The surface covered here combines a loop rich in prolines and acidic residues, several strands and a little of a helix. It belongs to a TonB C-terminal domain-containing protein from Novosphingobium, and the binder is a 115-residue nanobody. All structures are computed, and every change in binding is a prediction rather than a measurement.

Target: MVCRPAGLGLTGTVRLAFRLDETGAPTHAQVVGPSGMAMLDRAALQALRRAAPFPAPPEDMRPGIEDFEVEIRFG

Starting nanobody: QVQLVESGGALVQPGGSLRLSCAASGFTVSGKWMRWYRQAPGKEREWVAGMIGPLGGTSYEDSVKGRFTISRDDARNTVYLQMNSLKPEDTAVYYCNVYDGDDYWGQGTQVTVSS

Here is the predicted structure of the unmutated complex.
Amino acid sequence: MVCRPAGLGLTGTVRLAFRLDETGAPTHAQVVGPSGMAMLDRAALQALRRAAPFPAPPEDMRPGIEDFEVEIRFG
Amino acid sequence: QVQLVESGGALVQPGGSLRLSCAASGFTVSGKWMRWYRQAPGKEREWVAGMIGPLGGTSYEDSVKGRFTISRDDARNTVYLQMNSLKPEDTAVYYCNVYDGDDYWGQGTQVTVSS
């Protein structure tokens, strides 16, 4: 998913890691591949929260334990 | 009617690559938990990789991380599993799965890694 920050001319890629609880809400969200710009890194975490709720994970995906990754591109 | 049809299984040499496809109908793949499982002879079915949500969040079983990549083509309503650096222990029937409160399975496609 490509996101546009409020600031003009800002581009970058942020990799996030997170888990999902039993309701599909993101937990333990963290930047694992920073863009080099704190504003874009924070915007990526906000984009993950705005994508919630995810569909509730099936039991064998071990809610609260299994790690997921996503790449957010700006610009 | 929910349907999943796997294809692309083959006999390959160790170190080789293979791409599996899962063509879906009766639902939109981008809105559901899409997963790959595999089952080797005499073993229980095990989860391999999963993809969820419009952002395309991905997760992998430890033994396949860095070698396998799950991906999705929304226009074709198809999920893929790119398998690189294949090992004999990857030999199994690979199943596509969708979860939406219940599990739906494809028929499976055989992958055999042998020298």
């Amino acid at each position: 998913m490509v996101c546009r920050p409020a600031g003009l001319g800002l581009t970058g890629t942020v990799r996030l890691a997170f888990r999902l609880d039993e309701t599909g809400a993101p937990t333990h969200a963290q930047v694992v591949g920073p863009s080099g710009m704190a504003m874009l890194d924070r915007a990526a975490l906000q984009a993950l929260r705005r994508a919630a709720p995810f569909p509730a994970p099936p039991e064998d995906m071990r809610p609260g334990i299994e790690d997921f990754e996503v790449e957010i591109r700006f610009g | 009617q929910v349907q999943l049809v796997e294809s692309g299984g083959a006999l390959v040499q160790p170190g080789g690559s293979l791409r599996l496809s899962c063509a879906a109908s009766g639902f939109t793949v981008s809105g559901k938990w899409m997963r790959w499982y595999r089952q080797a002879p005499g073993k229980e079915r095990e989860w391999v990789a999963g993809m969820i949500g419009p952002l395309g969040g991905t997760s992998y079983e430890d033994s396949v991380k860095g070698r396998f990549t799950i991906s999705r083509d929304d226009a074709r309503n198809t999920v893929y599993l790119q398998m690189n650096s294949l090992k004999p222990e990857d030999t199994a029937v690979y199943y596509c799965n969708v979860y939406d409160g219940d599990d739906y399975w494809g028929q499976g496609t055989q992958v055999t890694v042998s020298s």

Numbering runs sequentially along each chain, without an antibody scheme. Mutations are always in the binder, and each variant is compared with its parent, the best design so far.

What does Leu55→Ile do in CDR2? Predicted binding is improved, and this variant becomes the parent. Leucine lies against target Met1, Leu48, Ala51 and Phe54. Isoleucine keeps Met1 and Phe54 and trades the others for Phe18, which binder Ile52 now reaches too. Branching nearer the backbone may fit this hydrophobic patch better, even though binder Ser59 loses a hydrogen bond to target Glu66.

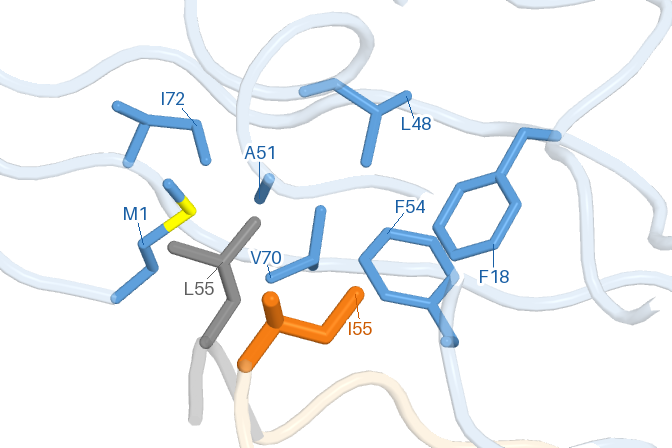
Leu55→Ile, with the old side chain gray, the new one orange, and target residues including Met1, Phe18 and Phe54 blue. These views use one predicted model apiece and draw its polar contacts as dashes; only those that persist from model to model count as bonds in the text.

How does Ile52→Pro + Ile55→Leu compare? It is expected to be a much weaker binder, and no reliable complex can be modelled. In the parent, Ile52 rests on target Phe18, Phe54 and Phe68. Since the starting design accommodates Leu55, suspicion falls on proline, which restricts the backbone and could distort CDR2.

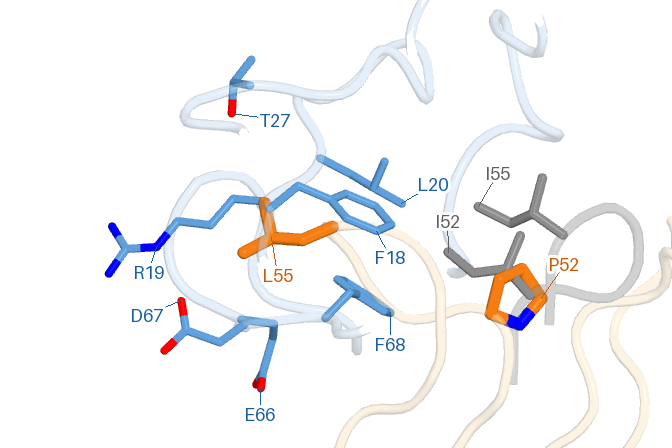
Ile52→Pro + Ile55→Leu laid onto the parent's pose, near target Phe18, Leu20 and Phe68.

What follows from Ile55→Thr + Tyr99→Ser? Predicted binding is sharply reduced, and the binder's placement is uncertain. Threonine puts a hydroxyl where isoleucine meets target Met1, Phe18 and Phe54, while serine removes the CDR3 ring that covers target Pro58. Either loss of nonpolar surface could be responsible.

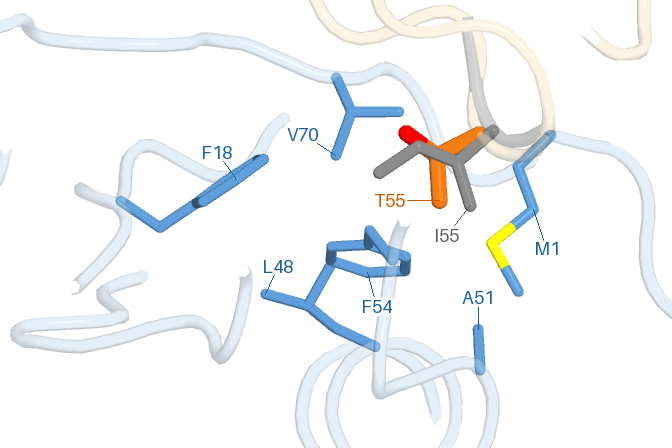
Ile55→Thr laid onto the parent's pose, near target Met1, Phe18 and Phe54.

And Ile55→Val? The variant is predicted to bind more weakly. Valine has isoleucine's branching but is one carbon smaller, and it keeps target Phe54 while losing Met1 and Phe18. It seems too short to span the patch, so Ile55 stays.

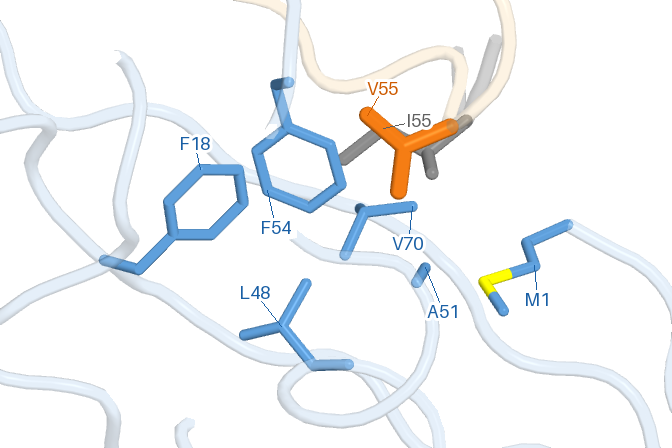
Ile55→Val beside target Met1, Phe18 and Phe54.

What is the effect of Ile52→Leu + Gly57→Ile, both in CDR2? The pair is predicted to boost binding and is carried forward. Gly57 only grazes the target, whereas Ile57 nestles against its Phe18, Phe54, Phe68 and Val70. Binder Leu52 keeps target Phe54 and meets Pro55, leaving Phe18 and Phe68, and binder Ile55 also leaves Phe18. Filling the space beside the glycine is a plausible benefit, but neither mutation is tested alone.

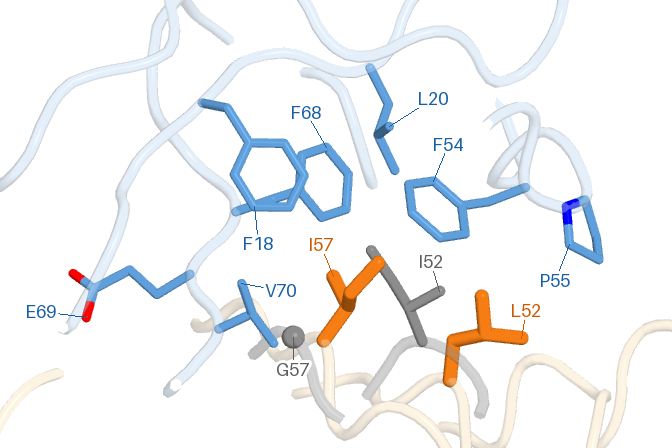
Ile52→Leu + Gly57→Ile among target Phe18, Phe54, Pro55, Phe68 and Val70.

What happens with Leu52→Phe? Predicted binding is reduced, and leucine is retained. Both side chains touch target Phe54 and Pro55, so the contacts do not explain the difference.

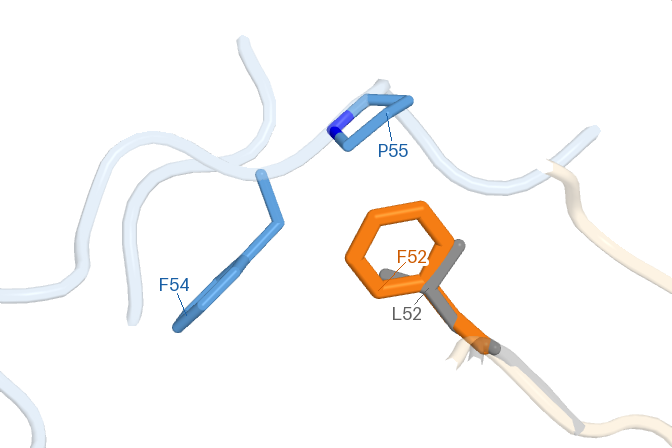
Leu52→Phe next to target Phe54 and Pro55.

How does Gly31→Asp + Gly50→Leu fare? It is predicted to destabilize the complex greatly. In CDR1, Gly31 skims target Pro55, and aspartate finds no lasting partner. In CDR2, Gly50 just reaches target Met61, while leucine presses on Met61 and Phe68 and binder Arg35 loses Met61. The added bulk may crowd its neighbours, though the aspartate could also contribute.

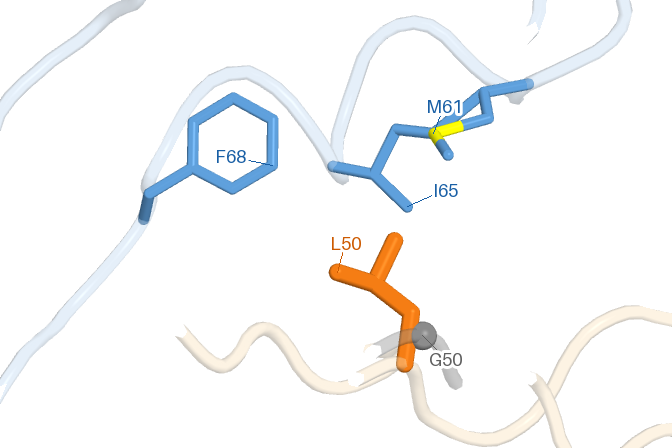
Gly50→Leu near target Met61, Ile65 and Phe68.

What about Gly56→Ser + Ile57→Leu? This variant is predicted to bind far more weakly. Serine, like glycine, hardly engages the target, and Leu57 keeps target Phe18, Phe54 and Val70 but misses Phe68. The cause could be that poorer fit, or a CDR2 backbone shape that needs glycine's flexibility.

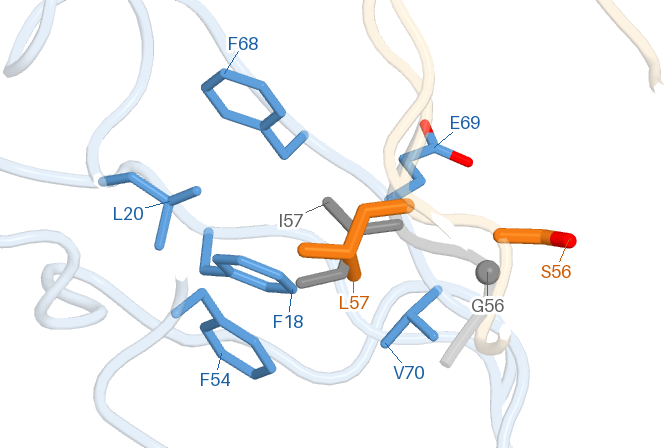
Gly56→Ser + Ile57→Leu near target Phe18, Phe54, Phe68 and Val70.

What does Trp33→Leu + Ser59→His bring? Predicted binding is heavily reduced, with no dependable binding arrangement. Trp33 in CDR1 lies among target Leu20, Pro55, Pro57, Pro58, Met61 and Phe68, and hydrogen-bonds to the Pro55 backbone. Ser59 in CDR2 bonds to the backbone of target Asp67 and touches Phe68. Leucine lacks tryptophan's broad ring and its NH, and histidine may be too large for serine's place, but the effects cannot be separated here.

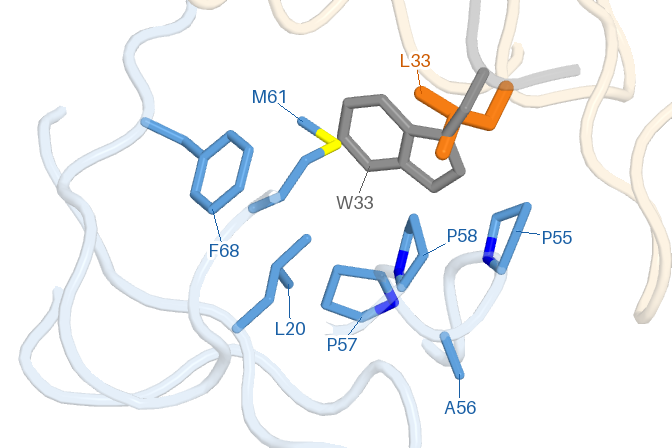
Trp33→Leu with target Leu20, Pro55, Pro57, Pro58, Met61 and Phe68.

What comes of Gly50→Lys? It is predicted to diminish binding severely. Lysine reaches target Met61 and forms a salt bridge with Glu66, but binder Trp33 loses its packing on target Pro55, and binder Arg35 again loses Met61. As with leucine, a large side chain here appears to disturb more than it adds.

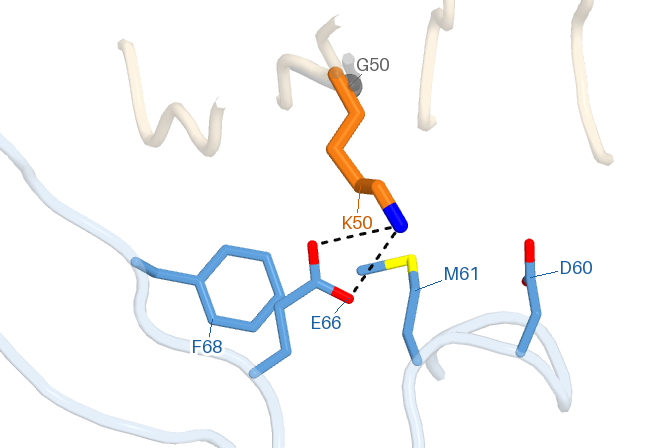
Gly50→Lys near target Asp60, Met61, Glu66 and Phe68.

Where does Ile55→Phe + Tyr99→Ile lead? Predicted binding is essentially unchanged, and the parent stands. Phe55 keeps the parent's main-chain hydrogen bond to target Met1 and its contact with Phe54, but no longer packs against Met1. Ile99 covers target Pro58 as tyrosine does. Both positions seem to accept another sizeable hydrophobic residue, unless opposing effects cancel.

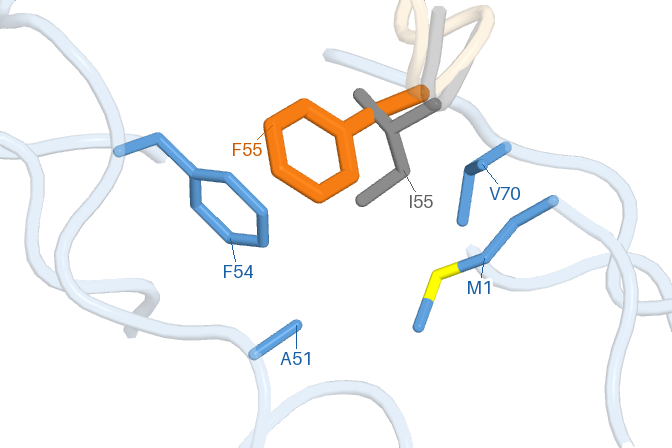
Ile55→Phe beside target Met1, Ala51, Phe54 and Val70.

How does the binder respond to Trp33→Val? It is expected to be a far weaker binder, and the model cannot place it with confidence. This time the loss belongs to position 33 alone. Valine can neither spread across the target's prolines, Met61 and Phe68 nor donate a side-chain hydrogen bond, which suggests that tryptophan anchors the interface.

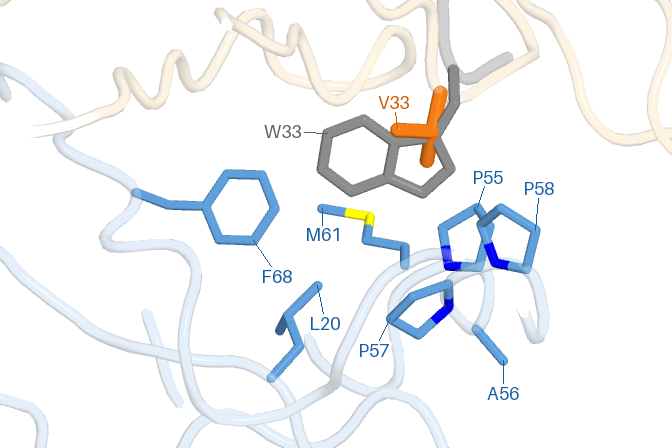
Trp33→Val with target Leu20, Pro55, Pro57, Pro58, Met61 and Phe68.

What does Thr58→His + Tyr99→Arg change? The pair is predicted to stabilize the complex, making this the new parent. In CDR2, His58 keeps threonine's main-chain bond to target Glu69, packs against that residue and adds a hydrogen bond to its backbone. Arg99 exchanges contact with target Pro58 for a salt bridge to Glu59, a natural match for this acidic loop. Binder Trp33 also gains packing and a backbone hydrogen bond at target Ala56. Either mutation, or both, may supply the benefit.

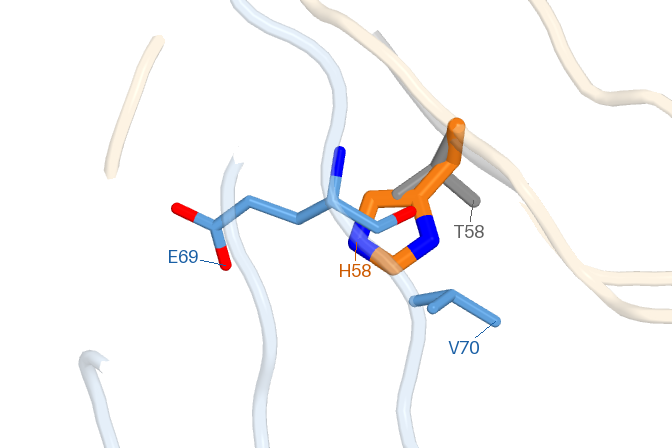
Thr58→His next to target Glu69 and Val70.

What is the result of Arg35→Asn + Ile57→Phe? Predicted binding is greatly reduced. Arg35 in CDR1 lies along target Pro58 and Met61 and pairs with Asp60; asparagine is short and neutral, and scarcely reaches the loop. Phe57 gains target Leu20 and Leu48 but loses Phe68, while binder Leu52 slips off target Phe54. Both the missing charge and the bulky ring could be costly.

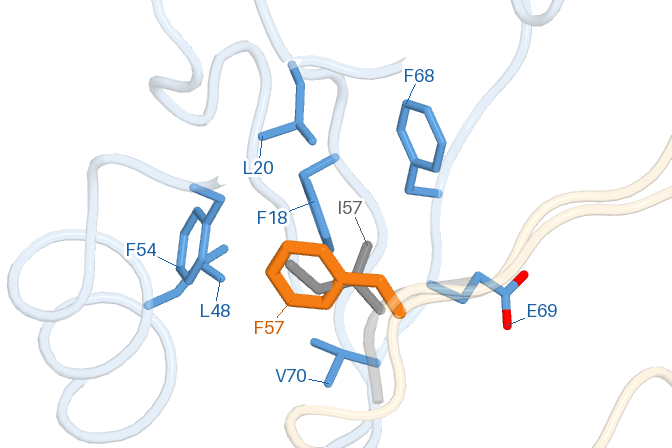
Ile57→Phe among target Phe18, Leu20, Leu48, Phe54 and Val70.

And Gly31→Glu + Ile57→Thr? The combination is predicted to destabilize the complex substantially. Glutamate, like aspartate earlier, makes no persistent contact. Thr57 hydrogen-bonds to the backbone of target Glu69, but of isoleucine's packing partners it keeps only Phe18. A small polar residue probably serves this hydrophobic cluster poorly, although extra negative charge near an acidic loop may hurt too.

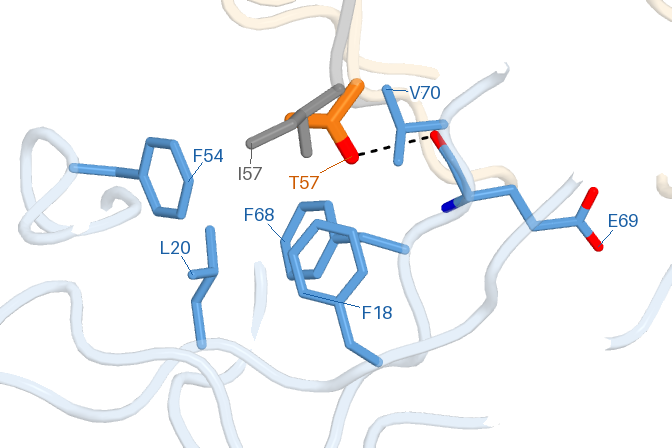
Ile57→Thr near target Phe18, Phe54, Phe68, Glu69 and Val70.

How does Arg35→Tyr + His58→Phe behave? It is predicted to bind much more weakly. Tyrosine still covers target Pro58 and Met61 but cannot form the salt bridge to Asp60, which binder Arg99 takes up instead. Phe58 lacks histidine's extra hydrogen bond to target Glu69, and binder Trp33 loses target Ala56 and Pro58. Similar bulk seemingly does not replace the polar groups removed.

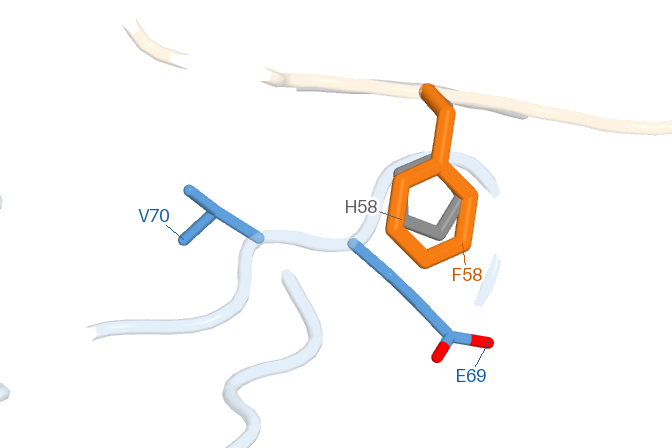
His58→Phe beside target Glu69 and Val70.

What does Ile55→Met do? Predicted binding is about the same, so isoleucine remains. Methionine keeps target Met1 and Phe54 and extends to Leu48, Val70 and Ile72, but the main-chain bond to Met1 disappears. That loss, or the cost of ordering a flexible side chain, may offset the wider contact.

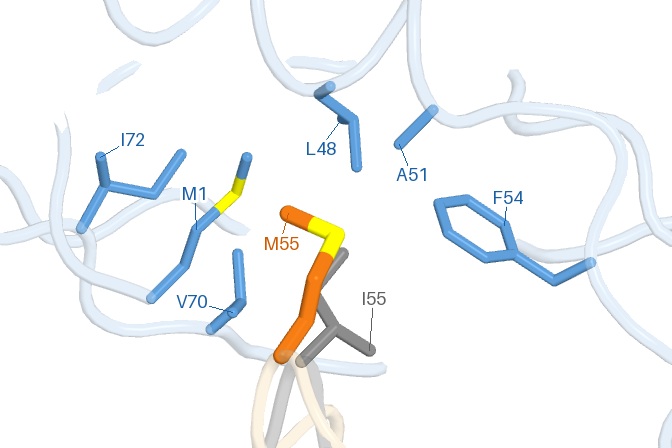
Ile55→Met among target Met1, Leu48, Phe54, Val70 and Ile72.

What about His58→Phe by itself? It is expected to be a weaker binder. The main-chain bond and packing with target Glu69 survive, so the lost side-chain hydrogen bond is the likely reason. The drop is smaller than with Arg35→Tyr included, implying that the tyrosine carries a cost of its own.

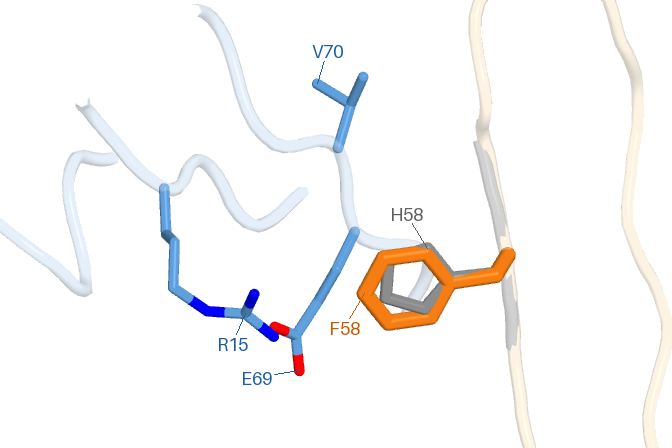
His58→Phe with target Arg15, Glu69 and Val70.

What happens with Arg35→Leu + Leu52→Asn? The pair is predicted to diminish binding strongly. Leu35 keeps target Pro58 but loses Met61 and the Asp60 salt bridge, and again binder Arg99 pairs with Asp60 without rescuing the variant. Polar Asn52 keeps target Pro55 but leaves Phe54. Each mutation plausibly removes chemistry suited to its surroundings.

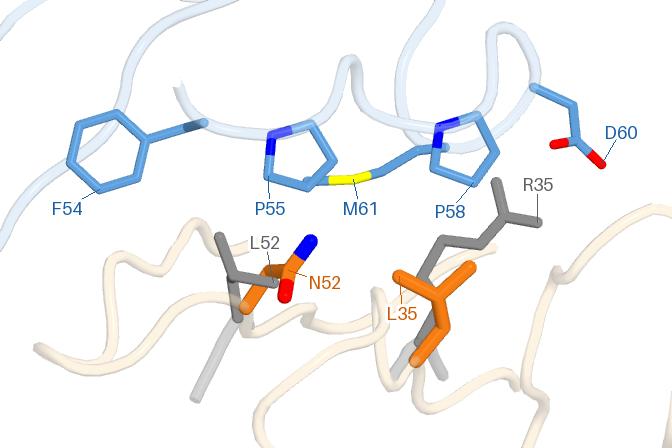
Arg35→Leu + Leu52→Asn near target Phe54, Pro55, Pro58, Asp60 and Met61.

The best design overall carries Ile52→Leu + Leu55→Ile + Gly57→Ile + Thr58→His + Tyr99→Arg. It is predicted to bind far more tightly than the starting nanobody, with a confidently modelled interface.

Final nanobody: QVQLVESGGALVQPGGSLRLSCAASGFTVSGKWMRWYRQAPGKEREWVAGMLGPIGIHSYEDSVKGRFTISRDDARNTVYLQMNSLKPEDTAVYYCNVRDGDDYWGQGTQVTVSS

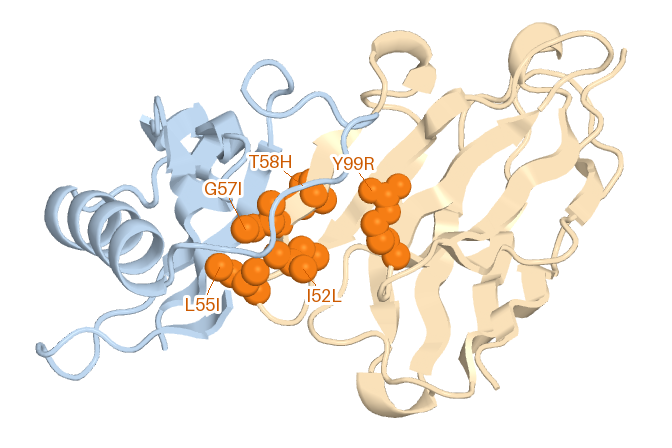
The whole final complex, with the target pale blue, the binder pale orange and the side chains that differ from the start as orange spheres.

Against this target, the predictions favor a binder with Trp33 laid across the proline-rich loop and hydrogen-bonded to its backbone. They also favor aliphatic CDR2 side chains on the patch around target Phe18, Phe54 and Phe68: leucine at binder position 52, isoleucine at 57, and isoleucine at 55, where methionine does about as well.

Around this core, the favored design matches the target's polar groups. Binder Arg35 and framework Tyr37 engage target Asp60, binder Arg99 pairs with target Glu59, and binder His58 and Ser59 hydrogen-bond to the target backbone at Glu69 and Asp67. Framework Trp47 rests on target Met61 and Glu66.

The predictions argue against shrinking Trp33, putting a large side chain at Gly50, shortening Ile55, or placing phenylalanine at 52 or 58. On evidence from paired mutations only, they also discourage replacing Arg35 or Gly56, acidic residues at 31, proline at 52, leucine or phenylalanine at 57, and polar residues at 52, 55 or 57. A new contact, even a salt bridge, is not enough when it unsettles those already in place.